# Designing a minibinder for a bacterial hemerythrin-like protein

The target was a bacterial hemerythrin-like domain-containing protein.

Target sequence: MAELSFVSLLDIHKVLKELFLQHQESLLDGDLTRGAERLEEFERNLLRHIRDEEDLLLPVYVRAGAIPGGPPVLFTGEHKRMQELLAGFKQTLSSLAQTPDGRKRGILWLLDRQATFKNLMEHHDLREANILYPALDRVTSEAERREILGRCGPGSR

Starting binder sequence: MKEKISKEELFSLIMKVVRKYGYEELFSEEVAKELVEWIFKFAGGYDIDEIMKVVEEMRRSFSDPYLRKFFERLLKKLEKFKKEE

Folding the sequences together gives this model.
Amino acid sequence: MAELSFVSLLDIHKVLKELFLQHQESLLDGDLTRGAERLEEFERNLLRHIRDEEDLLLPVYVRAGAIPGGPPVLFTGEHKRMQELLAGFKQTLSSLAQTPDGRKRGILWLLDRQATFKNLMEHHDLREANILYPALDRVTSEAERREILGRCGPGSR
Amino acid sequence: MKEKISKEELFSLIMKVVRKYGYEELFSEEVAKELVEWIFKFAGGYDIDEIMKVVEEMRRSFSDPYLRKFFERLLKKLEKFKKEE
Repeated sequence: MAELSFVSLLDIHKVLKELFLQHQESLLDGDLTRGAERLEEFERNLLRHIRDEEDLLLPVYVRAGAIPGGPPVLFTGEHKRMQELLAGFKQTLSSLAQTPDGRKRGILWLLDRQATFKNLMEHHDLREANILYPALDRVTSEAERREILGRCGPGSR
Repeated sequence: MKEKISKEELFSLIMKVVRKYGYEELFSEEVAKELVEWIFKFAGGYDIDEIMKVVEEMRRSFSDPYLRKFFERLLKKLEKFKKEE
């Protein structure tokens, strides 16, 4: 609409970061039910974003040829790892909900584990901002960008 | 000085960097193998100087310090590997 650059997809990254923080705030409150609900919302948004990138963006990114930023598998590998870590967080939350004593230590453990996930996300987001999205801008016309970006976003699948 | 490096040797150097500096969340063994194939594709062969040129080009392309440092560390491993023997 207003922006004809793939960099505009960084707005989705801001939403994802906020959703994950809301999940972590629920954990700090000791509210594991809300924590699980917030993690499910985060996951839905992350999976939608991943699907758009893998189905719509990465095939176009390959057009760059000798891409100095490395193979597409660096992105899809990160996506797979994020999903694996999320599955682990969901499993840990389920276990903590059934363990009244020791819950604070379990939450601390989970938050420590999540630091790794947040680092992975931060690195991933920086590569998208600095490598993927600019490369897509360089190898597409404005008409192509309008078409692809019009297909990205909430509710597309 | 070594003139060539095999895919297996490059994979080993990558995994040493991964384990020593904590890059496991980005560089699984699967991802590292794909990176090896990518590097050899653009180097066009087993010539270690060509391999190092590709790795340096990748390092320069990243504005992200995390990946730039990974490839910097890999280049240092390659320099040491070349000078062995």

All structures and changes in binding described here were computed, and none was measured.

## The binder's helices 2 and 3 and nearby loops

Trial 1 swapped binder Val31 to His and Leu35 to Tyr, and the pair was computed to be unfavorable. Both sat on helix 2, where Val31 had grazed target Val73, Leu74 and Gly77, and Leu35 had rested on target Pro71. The variant could not be placed reliably, so crowding by the larger, more polar rings was only a possible explanation.

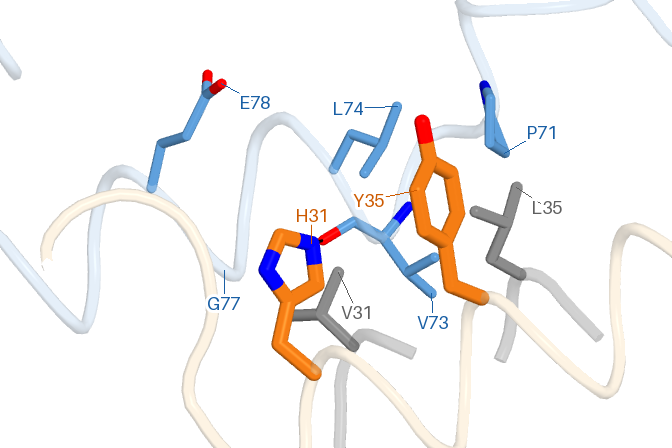
Binder Val31 to His and Leu35 to Tyr near target Pro71, Val73 and Leu74, with old side chains gray, new ones orange and target residues blue. The close-ups each come from a single predicted structure, whose polar contacts are dashed; the description keeps to bonds found in a majority of the models.

In trial 2, Met58 to Val on helix 3 and Asp64 to Asn in the following loop had a negative predicted effect. Met58 had brushed target Pro68 and Gly70, while Asp64 had hydrogen-bonded to target His123. Lost reach or lost charge may have mattered, but no dependable model of the complex emerged.

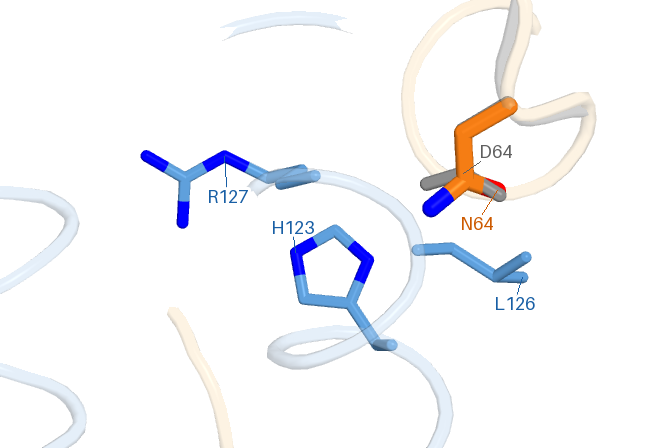
Binder Asp64 to Asn, overlaid on the earlier design's pose, with target His123, Leu126 and Arg127.

Trial 3 combined Glu25 to Lys, Leu35 to Glu and Ser61 to Gln, and was inferior by the score. Glu25, in a loop, had formed a salt bridge with target Arg81, which lysine would tend to repel. Leu35 had offered target Pro71 a nonpolar surface, and Ser61 on helix 3 had hydrogen-bonded to the target backbone at Pro68 and Gly69. The new arrangement was uncertain, and no single swap could be blamed.

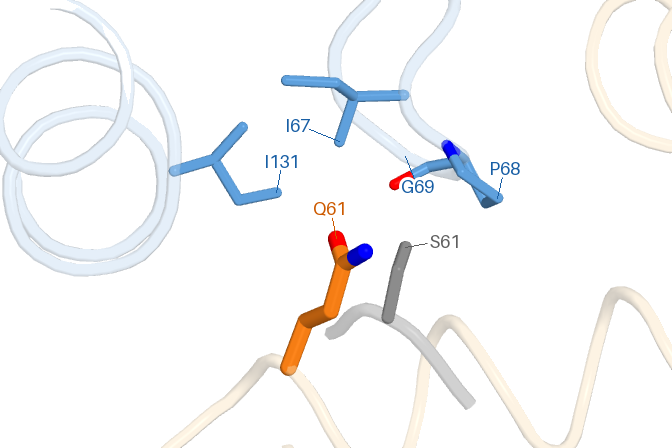
Binder Ser61 to Gln beside target Ile67, Pro68, Gly69 and Ile131.

Trial 4 introduced Trp38 to Phe, Phe42 to Leu and Ser61 to Gly, which together were expected to enhance affinity and became the working design. On helix 2, Trp38 had covered target Gly70, Pro71 and Pro72; Phe38 kept both prolines and met target Ala66 and Pro68. Leu42 retained target Ala66 and added Pro68. Smaller hydrophobic groups may have fitted this target loop better, although Gly61 gave up the serine's hydrogen bonds.

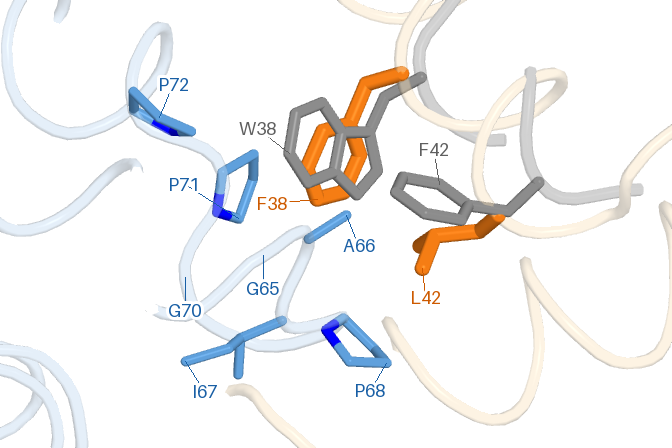
Binder Trp38 to Phe and Phe42 to Leu with target Ala66, Pro68, Pro71 and Pro72.

Trial 5, Gly61 to Ser, was computed to be strongly favorable and was carried forward. Glycine had skimmed target Gly69, and the restored serine lay only lightly against target Pro68 and Gly69. Nearby, however, binder Ser63 gained a hydrogen bond to target His123. Serine, being less flexible than glycine, may have steadied the end of helix 3 and the loop beyond it. The result also implied that the benefit in trial 4 came from the pair on helix 2.

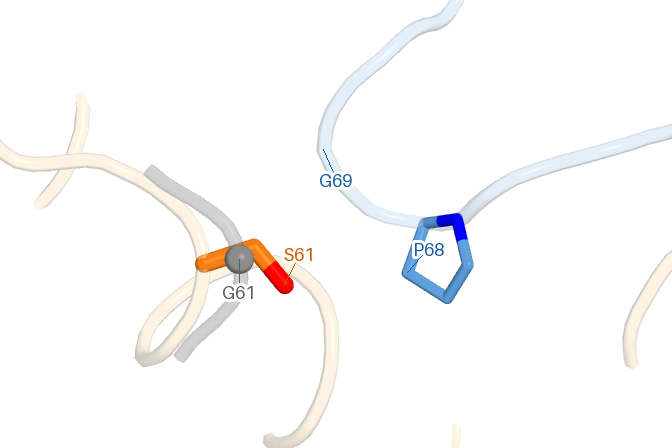
Binder Gly61 to Ser next to target Pro68 and Gly69.

## Helix 4 and the binder surface facing target Val73 to Arg81

Trial 6 changed binder Arg73 to Tyr on helix 4, with a strongly negative predicted effect. Neither side chain touched the target consistently, so the contacts did not explain the result.

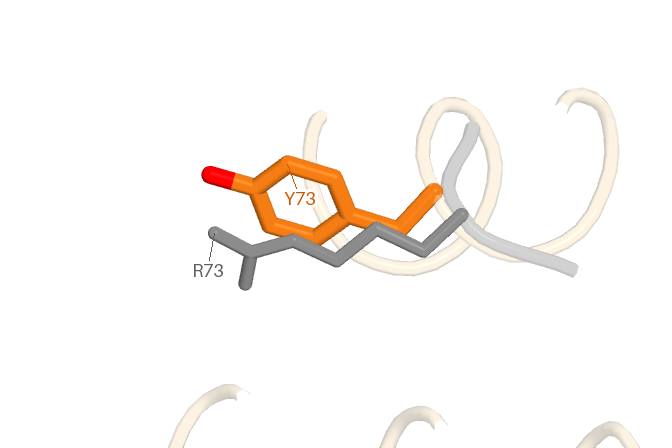
Binder Arg73 to Tyr, with no target residue near enough to draw.

Leu26 to Gln and Glu34 to Ser, paired in trial 7, were expected to reduce affinity greatly. Leu26, in a loop, had lain against target Gly77 and Glu78, whereas glutamine kept only Glu78, and binder Glu25 stopped packing against target Arg81. Position 34 on helix 2 touched target Val73 either way. The loss of a hydrophobic residue at 26 was a plausible cause, but was not tested alone.

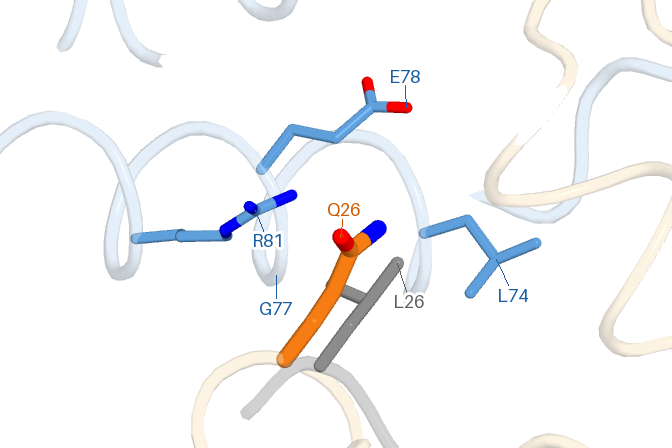
Binder Leu26 to Gln among target Leu74, Gly77, Glu78 and Arg81.

Trial 8 swapped Lys2 to Asn and Leu67 to His, and was far inferior by the score. Position 2 had no lasting target contact in either form. On helix 4, Leu67 had grazed target Glu78 and Arg127, while histidine grazed target Leu74 and Glu78. Binder Leu26 also lost target Gly77, and binder Ser63 lost its bond to target His123, suggesting a disturbance that spread across the interface.

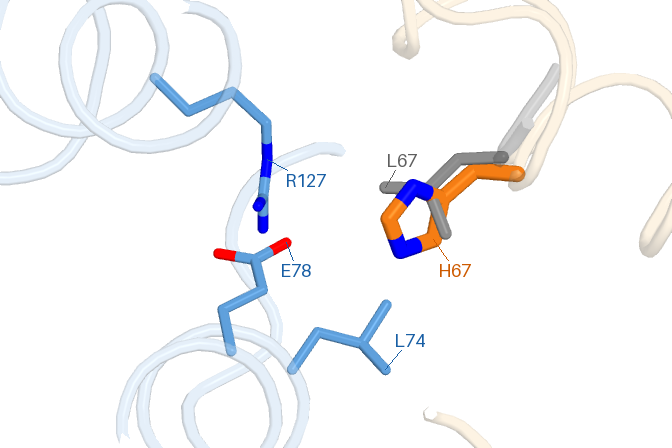
Binder Leu67 to His near target Leu74, Glu78 and Arg127.

In trial 9, Val31 to Thr and Lys41 to His, both on helix 2, were computed to be unfavorable. Position 31 still met target Val73, and position 41 still only brushed target Ala66. Binder Leu35 and Tyr66 gained packing, but binder Glu25 came close to the similarly charged target Glu84. That repulsion may have outweighed the added contacts.

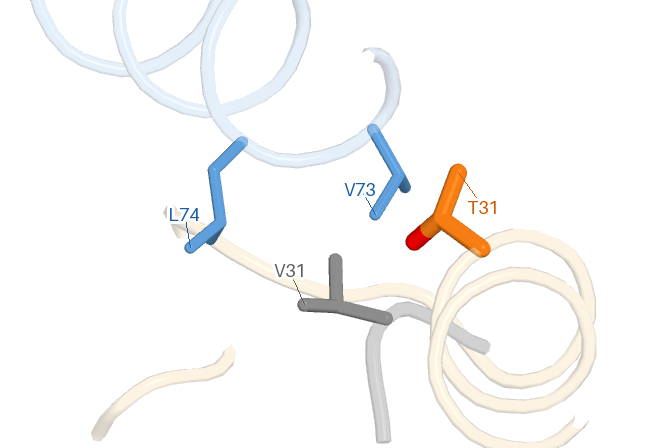
Binder Val31 to Thr beside target Val73 and Leu74.

Trial 10 made the swap Leu67 to His alone, and its predicted effect was strongly negative. In place of leucine's faint contacts, histidine hydrogen-bonded to target Glu78, while binder Leu26 again lost target Gly77. This swap was therefore enough to account for trial 8. A polar ring must shed water to enter an interface, and the new bond may not have repaid that cost.

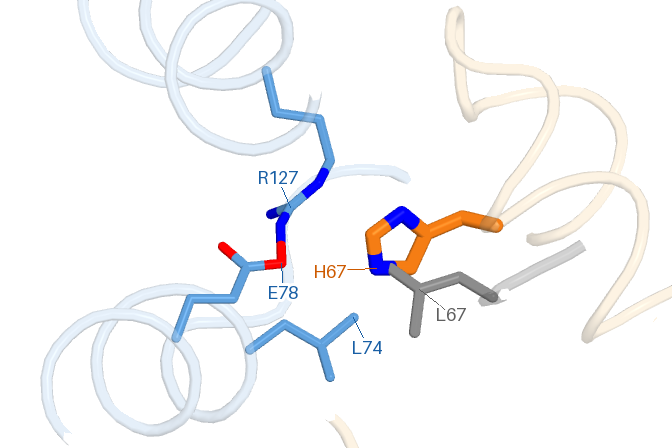
Binder Leu67 to His with target Leu74, Glu78 and Arg127.

## The target's proline-rich loop and the region around His123

Trial 11, Ser61 to Gly with Phe62 to Met, was computed to be highly unfavorable. From the loop after helix 3, Phe62 had spanned target Gly69, Leu74 and Arg127; methionine exchanged Arg127 for Pro71. Position 61 remained in marginal contact. Binder Asp64 gained a salt bridge to target Arg127, but binder Ser63 lost its bond to target His123. Because Gly61 reversed trial 5, methionine was not necessarily at fault.

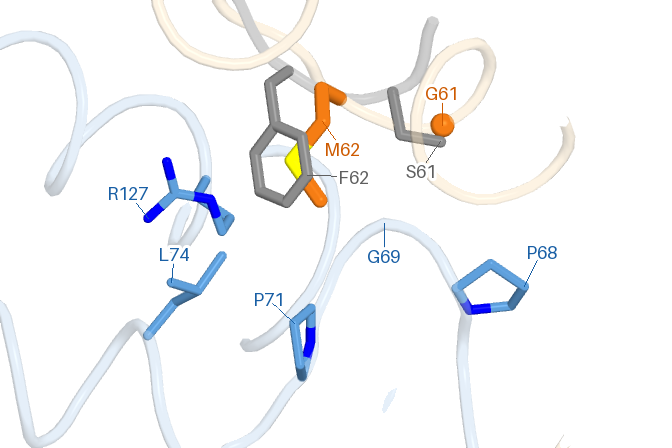
Binder Phe62 to Met and Ser61 to Gly near target Gly69, Pro71, Leu74 and Arg127.

Ser63 to Val, in trial 12, was expected to reduce affinity sharply. Valine leaned on target Asn130 but had no hydroxyl to bond with target His123. As a lone swap, it supported the inference that this loop position needed a small polar side chain.

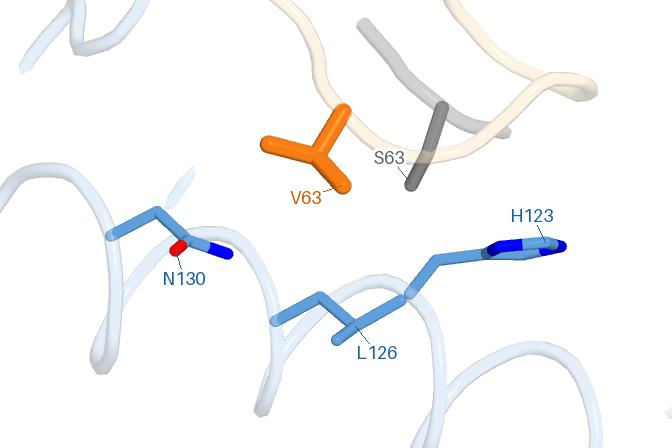
Binder Ser63 to Val with target His123, Leu126 and Asn130.

Trial 13 paired Tyr23 to Phe with Lys41 to Glu and was superior by the score, so both entered the working design. Loop position 23 made no steady target contact before or after. Glu41 settled against target Ala66, which lysine had scarcely reached. Elsewhere, binder Phe62 gained target Pro71 and binder Phe71 gained target Leu74. Closer packing may have explained the gain, though neither swap could be credited separately.

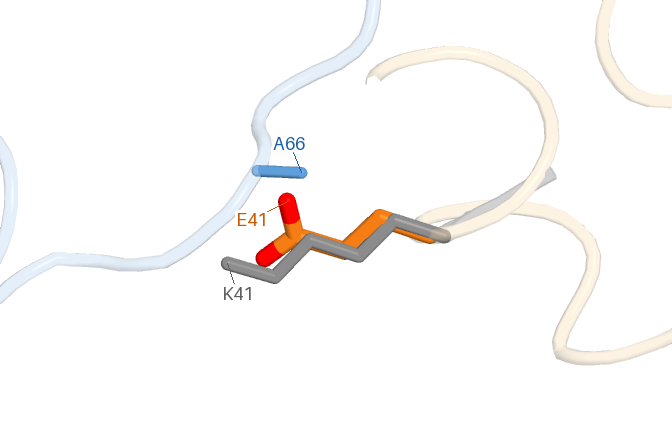
Binder Lys41 to Glu beside target Ala66.

In trial 14, Phe27 to Tyr, Ser63 to Thr and Pro65 to Thr had a large negative predicted effect. In its loop, Tyr27 kept the contact with target Leu74 and added a hydrogen bond to target Glu78. Thr63, however, lost the bond to target His123, and Thr65 on helix 4 lost proline's packing against that same histidine. Releasing target His123 probably cost more than the new bond supplied.

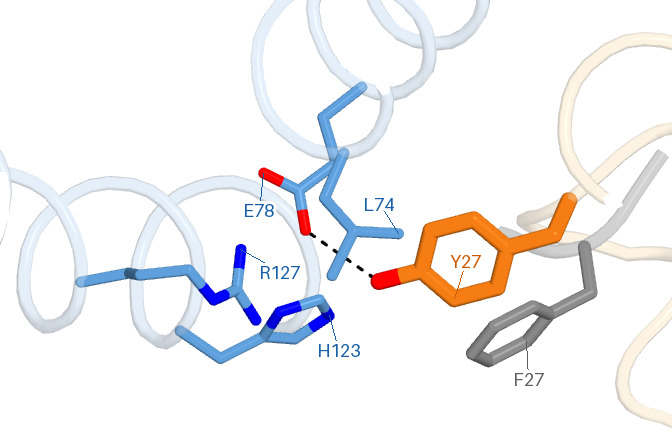
Binder Phe27 to Tyr, with the old binder overlaid on the new pose, near target Leu74, Glu78, His123 and Arg127.

Trial 15 swapped Glu57 to Met, Asp64 to His and Phe71 to Tyr, a set computed to be strongly unfavorable. The original residues, on helix 3, the loop and helix 4, had touched target Pro68, His123 and Leu74, respectively. With no trustworthy placement of the variant, the cause remained unresolved.

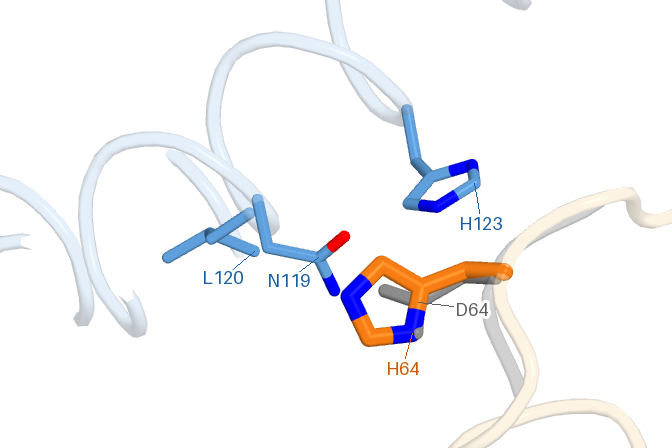
Binder Asp64 to His, overlaid on the earlier design's pose, with target Asn119, Leu120 and His123.

Trial 16 combined Glu57 to Leu, Phe62 to Tyr and Asp64 to Asn, and was inferior by the score. Leu57 kept target Pro68, and Tyr62 traded packing against target Pro71 for a hydrogen bond to the backbone of target Pro68. Asn64 retained target His123 and removed a negative charge near target Glu78. Yet binder Leu26 lost target Leu74 and binder Met58 lost target Pro71, so weaker nonpolar packing may have outweighed the polar gains.

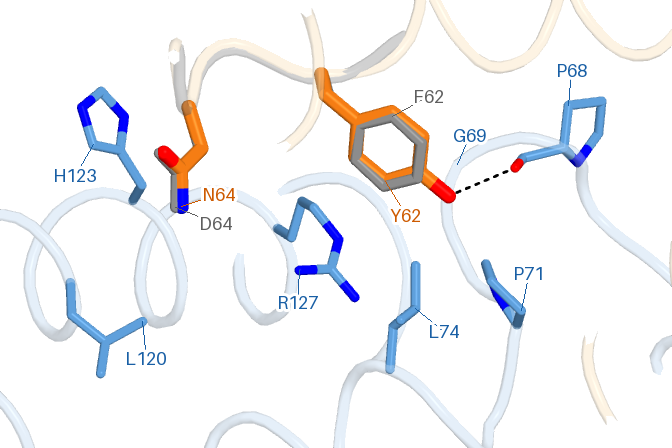
Binder Phe62 to Tyr and Asp64 to Asn with target Pro68, Pro71, Leu74, His123 and Arg127.

## The whole interface

The best design came from trial 13 and was far superior to the start by the score, with a confidently predicted interface. It carried Tyr23 to Phe, Trp38 to Phe, Lys41 to Glu and Phe42 to Leu, with Ser61 restored.

Final binder sequence: MKEKISKEELFSLIMKVVRKYGFEELFSEEVAKELVEFIFELAGGYDIDEIMKVVEEMRRSFSDPYLRKFFERLLKKLEKFKKEE

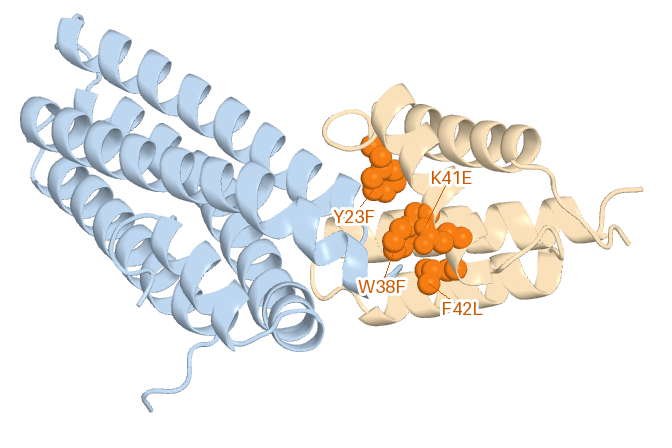
The final complex, with the target pale blue, the binder pale orange and side chains that differ from the start as orange spheres.

The predictions favored hydrophobic cover for the target loop from Ala66 to Pro72, supplied by binder Phe38, Leu42, Met58 and Phe62. At 38 and 42, the smaller pair was preferred to the original. Binder Leu26, Phe27, Phe62 and Phe71 gathered around target Leu74, and acidic binder Glu25 paired with target Arg81. Binder Phe23 and Glu41 were favored as a pair.

Single swaps gave the clearest predicted preferences in the binder: serine over glycine at 61, serine over valine at 63 facing target His123, leucine over histidine at 67, and arginine over tyrosine at 73 despite its lack of steady contact. The predictions argued against placing polar groups at the hydrophobic positions, and against gaining a hydrogen bond at the expense of existing packing or the hold on target His123.